Editing a nanobody against a bacterial topoisomerase II

The target was a sequence from Gammaproteobacteria described as topoisomerase II, possibly a single domain of that protein. Its binding site combined a set of strands with the loops beside them.

Target sequence: MSNQTLIVDLQISADDYLLHYQGHVKQVSCVSRDGRRVQFPTKILQPFVTRSGIHGVFAIEFDRENRFVSIKRLA

Starting nanobody: QVKLEESGGGSVQTGGSLRLTCAASGRTSSLIAMGWFRQAPGKEREFVSGISLRGGRTGYADSVKGRFTISRDNAKNTVDLQMNSLKPEDTAIYYCAASELISADFREENMDYWGQGTQVTVSS

All structures and outcomes here were computed, with each verdict coming from a modelled interface rather than an experiment. Residues are numbered sequentially along each chain, without an antibody scheme.

At the start, the nanobody's CDR3 loop lay along the target strand running from Arg36 to Gln39, while CDR2 met the target loop containing Arg64 and Glu65. Each mutant was made from the best design so far, called the baseline, and compared with it.

The first mutant combined R57Q and N110L. Arg57 in CDR2 rested against target Glu65, hydrogen-bonded to it through the backbone, and lay near the like charge of target Arg67. Asn110 in CDR3 hydrogen-bonded to target Gln39. The mutant ranked lower and could not be placed reliably on the target. Leucine's side chain cannot form hydrogen bonds, a loss that may have outweighed any relief of charge repulsion.

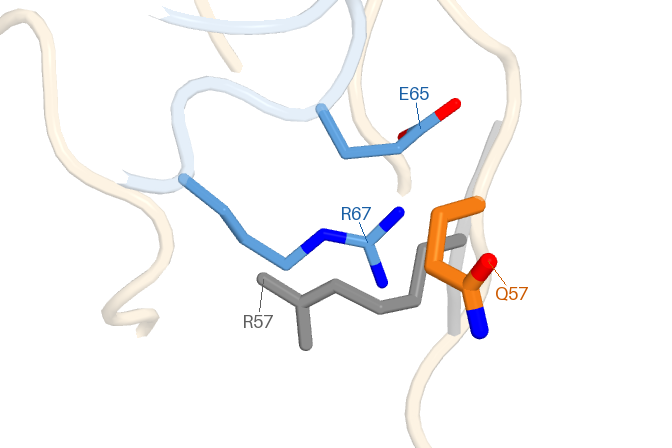
R57Q beside target Glu65 and Arg67, with the old side chain gray, the new one orange and target residues blue. These views use one predicted model apiece and draw its polar contacts as dashes; the discussion ignores those that don't recur across predictions.

G56N and S103A came next. Gly56 in CDR2 only grazed target Glu65, whereas Ser103 in CDR3 sat against target Gln39 and hydrogen-bonded to it. This pair was predicted to bind far more weakly, and its position was uncertain. Removing the serine hydroxyl or restricting the flexible glycine could each have contributed.

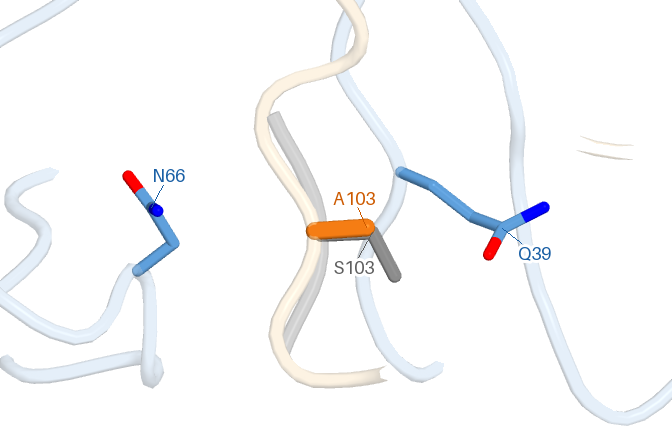
S103A with target Gln39 and Asn66.

R57K changed the arginine lying on target Glu65, and A104Q enlarged a CDR3 alanine that touched target Arg67. Together they were expected to hurt badly. No dependable pose emerged. Since lysine keeps the positive charge, the loss of arginine's shape or crowding by the glutamine seemed likelier causes than charge.

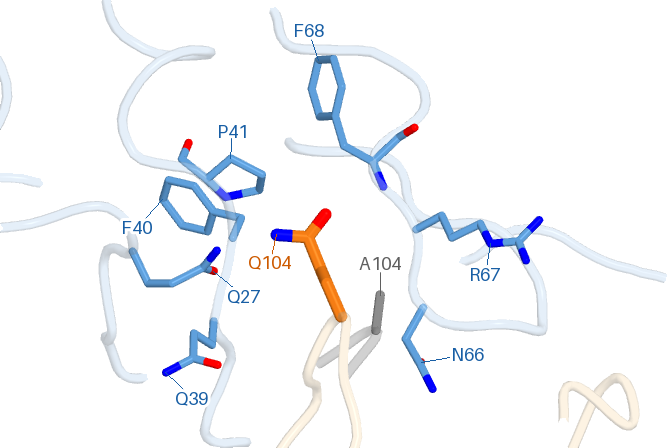
A104Q overlaid on the baseline pose, near target Gln39, Asn66 and Arg67.

Another mutant paired R57H, again at the contact with target Glu65, with D112Q in CDR3, where Asp112 formed a salt bridge to target Arg37. It ranked far lower, with no trustworthy contacts to inspect. Neutral glutamine cannot preserve a salt bridge, although the histidine may also have mattered.

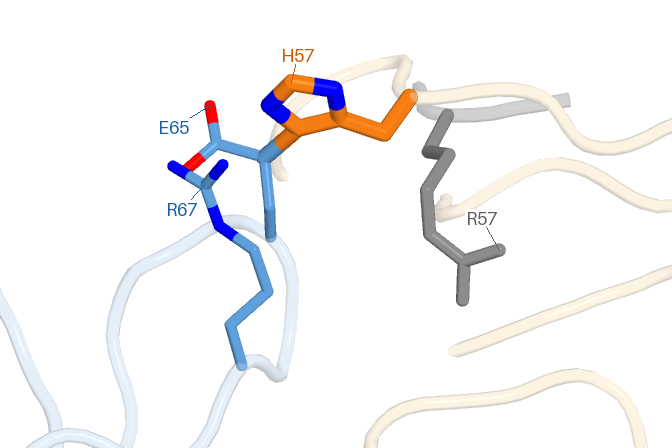
R57H with target Glu65 and Arg67.

G56T put a branched side chain on the glycine at the edge of target Glu65, while S103A removed the hydroxyl beside target Gln39. Weaker binding was predicted, without a clear pose. Both mutants containing S103A had now fallen behind, but both also replaced binder Gly56, so the effects could not be separated.

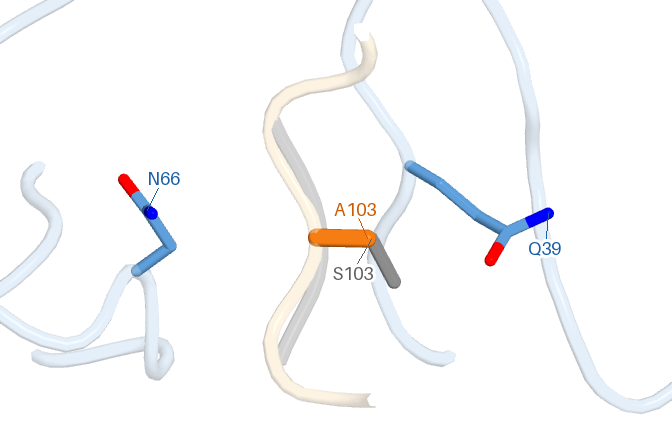
S103A near target Gln39 and Asn66.

I102Y was then combined with N110L, which replaced a hydrogen-bond partner of target Gln39. Ile102 in CDR3 nestled among target Leu6, Arg36, Val38 and Asn66, and its backbone paired with that of target Arg37 and Gln39. The edits were predicted to be very harmful. The model gave no firm placement, but a bulky ring could plausibly have pushed the paired backbones apart.

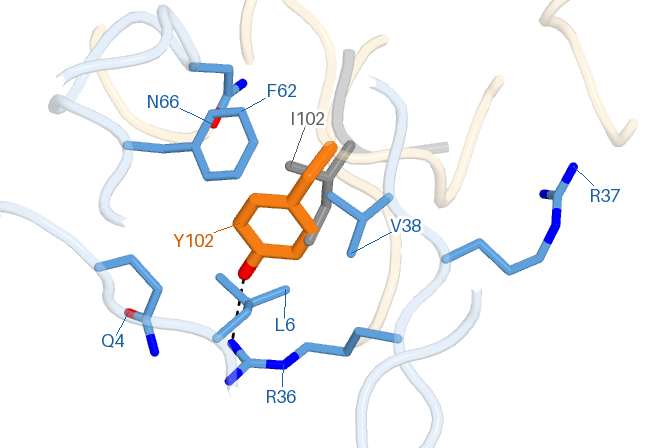
I102Y among target Leu6, Arg36, Val38 and Asn66.

I32L altered a CDR1 residue that brushed target Asn66. Its companion, R54M, replaced a CDR2 arginine that hydrogen-bonded to the backbone of target Ser2 and, through its own backbone, to target Arg64. The mutant ranked far below the baseline, and its pose was unresolved. Methionine is long like arginine but lacks the hydrogen-bond donors at its tip, which may explain part of the drop.

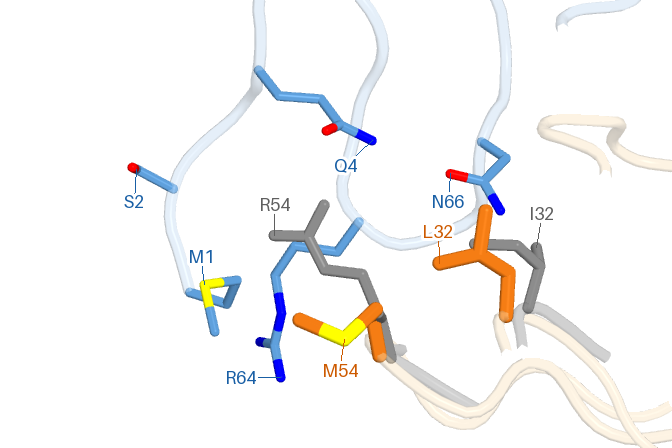
R54M and I32L with target Ser2, Arg64 and Asn66.

G55R and R57W both lay in CDR2, where Gly55 shared a backbone hydrogen bond with target Arg64 and Arg57 leaned on target Glu65. The prediction was for much weaker binding, with no reliable arrangement of the chains. Two large side chains may have distorted the turn, particularly as glycine allows backbone angles that other residues resist.

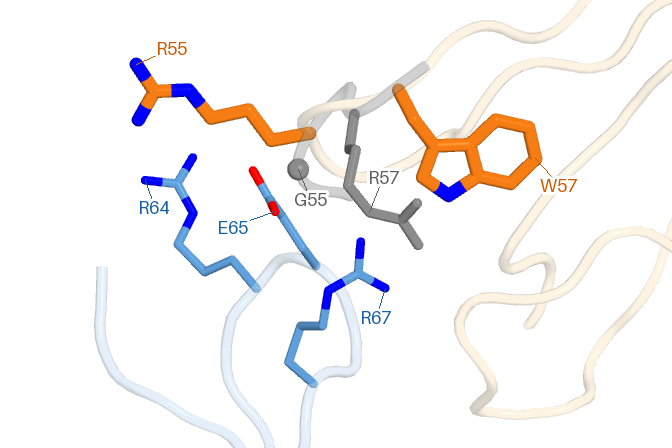
G55R and R57W with target Arg64, Glu65 and Arg67.

G55A and G56S added small side chains to the glycines next to target Arg64 and Glu65. These edits were expected to hurt greatly. Although the model offered no convincing pose, the result suggested that this turn depended on glycine's backbone freedom as well as its size.

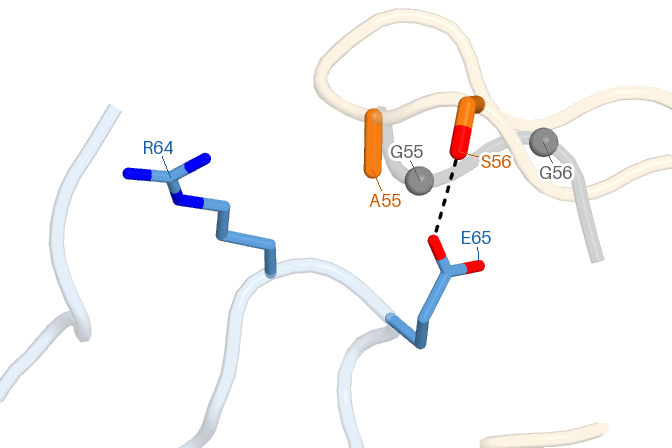
G55A and G56S with target Arg64 and Glu65.

L101I and D105R changed CDR3. Leu101 lay across target Arg37, Val38 and Gln39, and Asp105 scarcely reached target Gln39. This mutant was predicted to bind more tightly and became the baseline. Ile101 kept its contacts with target Arg37 and Gln39 but left Val38, while Arg105 reached target Gln27. The binder's unedited Glu100 also gained a salt bridge to target Arg37. Arginine's longer reach and a small adjustment of the loop may both have helped, but neither edit was tested alone.

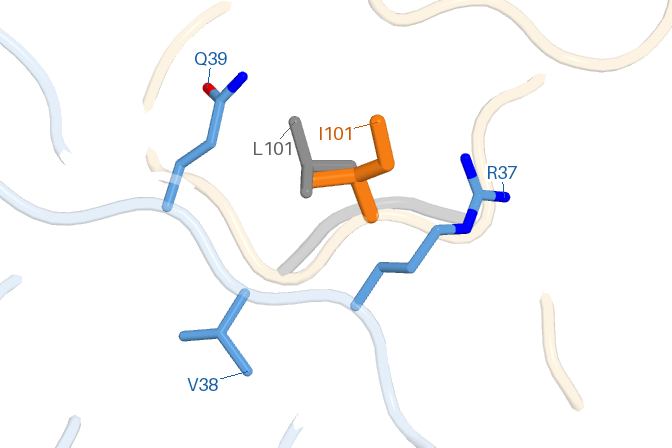
L101I with target Arg37, Val38 and Gln39.

A33T and S52V were added to that baseline. Ala33 in CDR1 had no consistent target contact, and Ser52 in CDR2 hydrogen-bonded to target Glu65. The mutant ranked higher, so these edits were also carried forward. Thr33 still made no lasting contact, whereas Val52 rested against target Glu65. Binder Gly56 lost a backbone hydrogen bond to that glutamate, and binder Arg57 traded a salt bridge with it for a hydrogen bond to its backbone. The backbone of binder Ser103 gained a bond to target Asn66. Valine may have suited the glutamate's nonpolar stem, though an indirect effect of threonine remained possible.

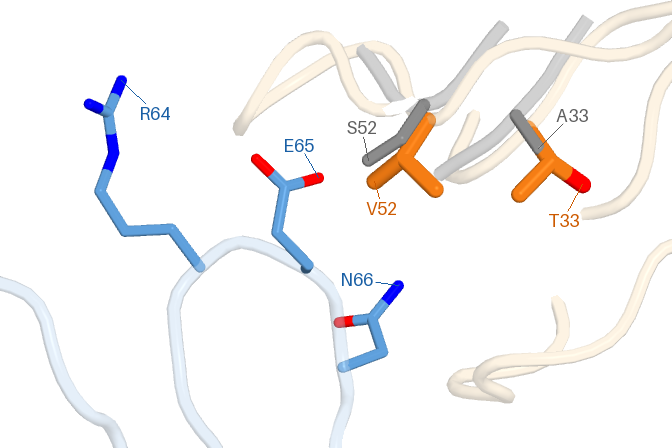
S52V and A33T with target Arg64, Glu65 and Asn66.

V52H and I101E replaced the valine on target Glu65 and the isoleucine on target Arg37 and Gln39. They were predicted to be strongly harmful, leaving the pose in doubt. Although glutamate can pair with arginine, compact nonpolar packing was apparently more useful at one or both positions.

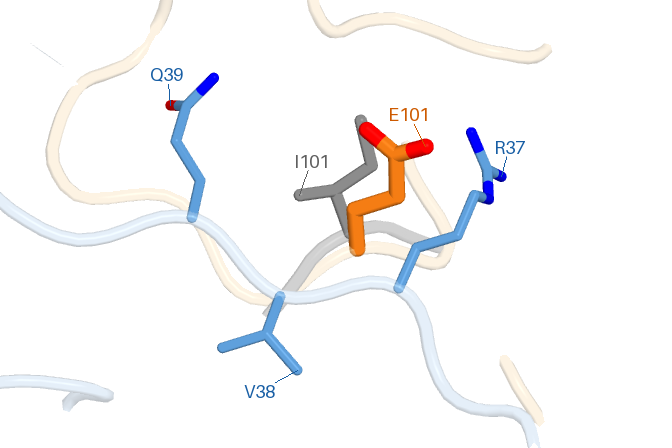
I101E overlaid on the baseline pose, with target Arg37, Val38 and Gln39.

G55A, at the backbone link to target Arg64, was next joined by E100R, at the CDR3 glutamate paired with target Arg37. This mutant ranked far lower. Ala55 touched target Arg64 and Glu65 but lost the backbone bond, and Arg100 hardly met target Arg37. Target Glu65 also lost its contact with binder Val52 and its bond to the backbone of binder Arg57. New contacts from binder Ile101 to target Val38 and binder Ala104 to target Asn66 did not compensate. Charge repulsion and a disturbed CDR2 turn were both plausible causes.

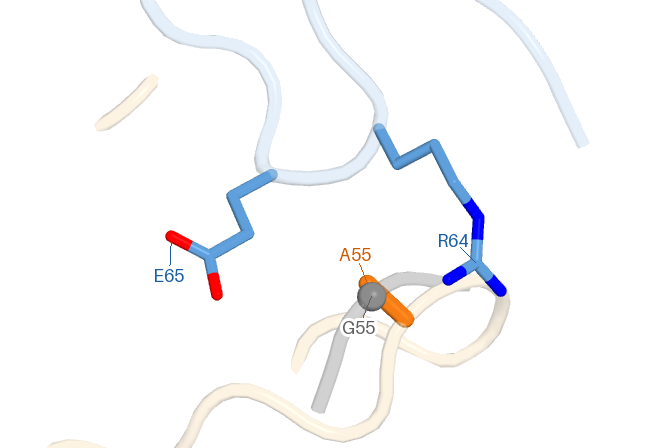
G55A with target Arg64 and Glu65.

R105D restored the original aspartate where arginine had touched target Gln27, and N110D charged a hydrogen-bond partner of target Gln39. The nanobody was predicted to bind much more weakly and had no well-defined position. Shortening residue 105 probably sacrificed its contact, and the extra negative charge may have unsettled an already acidic CDR3.

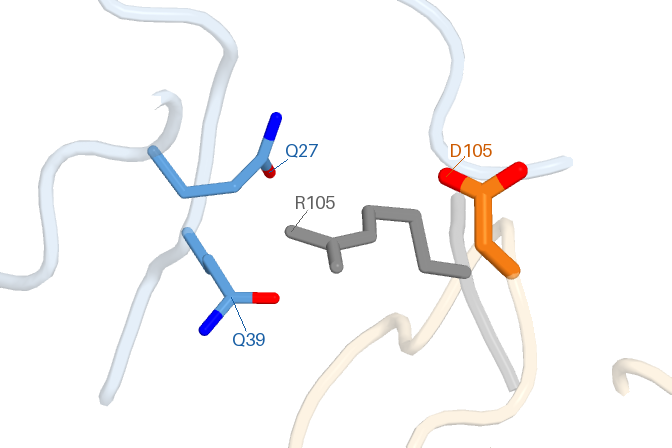
R105D overlaid on the baseline pose, with target Gln27 and Gln39.

V52Y enlarged the residue lying on target Glu65, accompanied by N110D at the contact with target Gln39. The combination was expected to hurt severely. Tyr52 and Asp110 both preserved those interactions, but binder Gly55 lost its backbone bond to target Arg64. The ring may have displaced the CDR2 turn, though the contacts did not fully explain so large a fall.

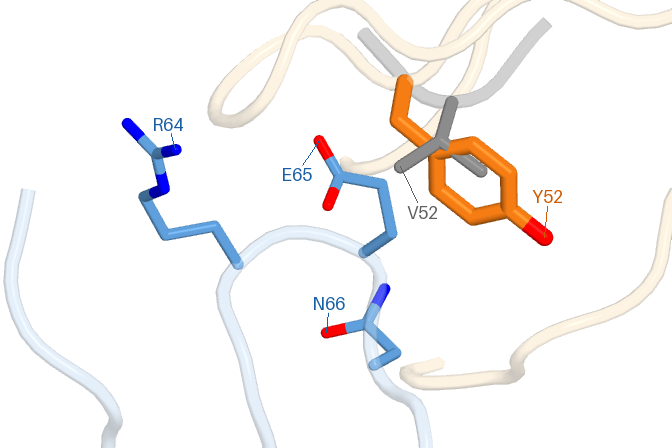
V52Y with target Arg64, Glu65 and Asn66.

I102W and S103N enlarged neighbors in CDR3. Ile102 paired with the target strand and touched target Leu6, Arg36 and Asn66, while Ser103 bonded to target Gln39 and Asn66. The mutant ranked far lower, and the nanobody shifted. Trp102 now met target Ile12, Tyr17, Val28 and Thr42 and paired with the backbone of target Ser29. Asn103 bonded to the backbones of target Asp9 and Val31 and touched target Leu10 and Cys30. Binder Arg54 lost its hold on target Ser2 and Arg64. The larger side chains probably did not fit the original site.

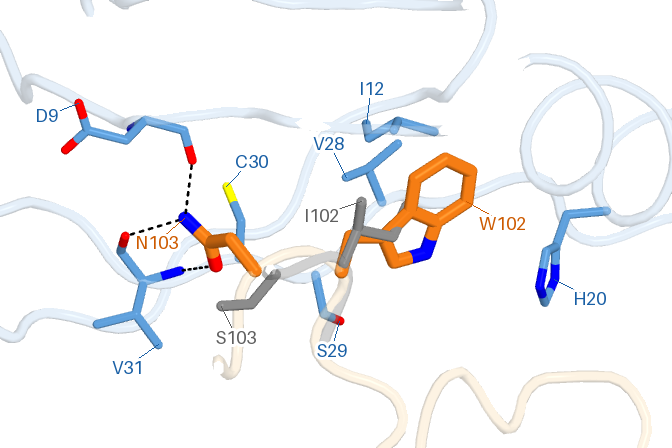
I102W and S103N with the old binder overlaid on the new pose, near target Asp9, Ile12, Val28 and Ser29.

The best design overall carried A33T, S52V, L101I and D105R. It ranked far higher than the starting nanobody, and its interface was modelled with confidence.

Final nanobody: QVKLEESGGGSVQTGGSLRLTCAASGRTSSLITMGWFRQAPGKEREFVSGIVLRGGRTGYADSVKGRFTISRDNAKNTVDLQMNSLKPEDTAIYYCAASEIISARFREENMDYWGQGTQVTVSS

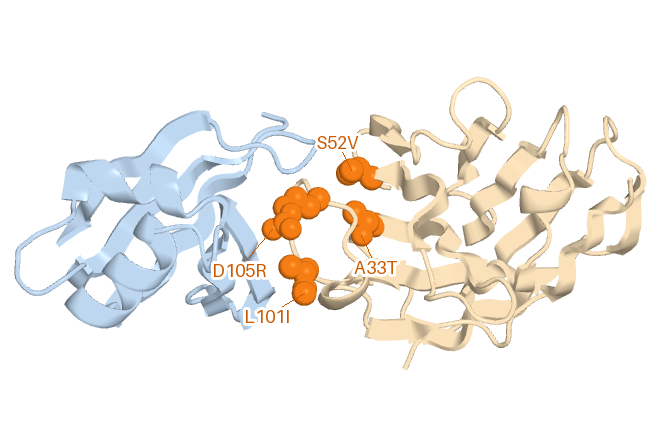
The final complex, with the target pale blue, the binder pale orange and side chains that differ from the start as orange spheres.

Because edits came in pairs, the preferences at single positions remained inferences. In CDR3, the predictions favored aliphatic Ile101 and Ile102 along the target strand, followed by small Ser103 and Ala104. They also favored acidic Glu100 and Asp112 against target Arg37, neutral polar Asn110 against target Gln39, and a long Arg105 reaching target Gln27. In CDR2, they favored compact Val52 and the long Arg57 on target Glu65, Arg54 bonding to target Ser2 and Arg64, and glycines at 55 and 56. They argued against aromatic rings at binder positions 52 and 102, side chains in the glycine turn, and removal of the acids facing target Arg37.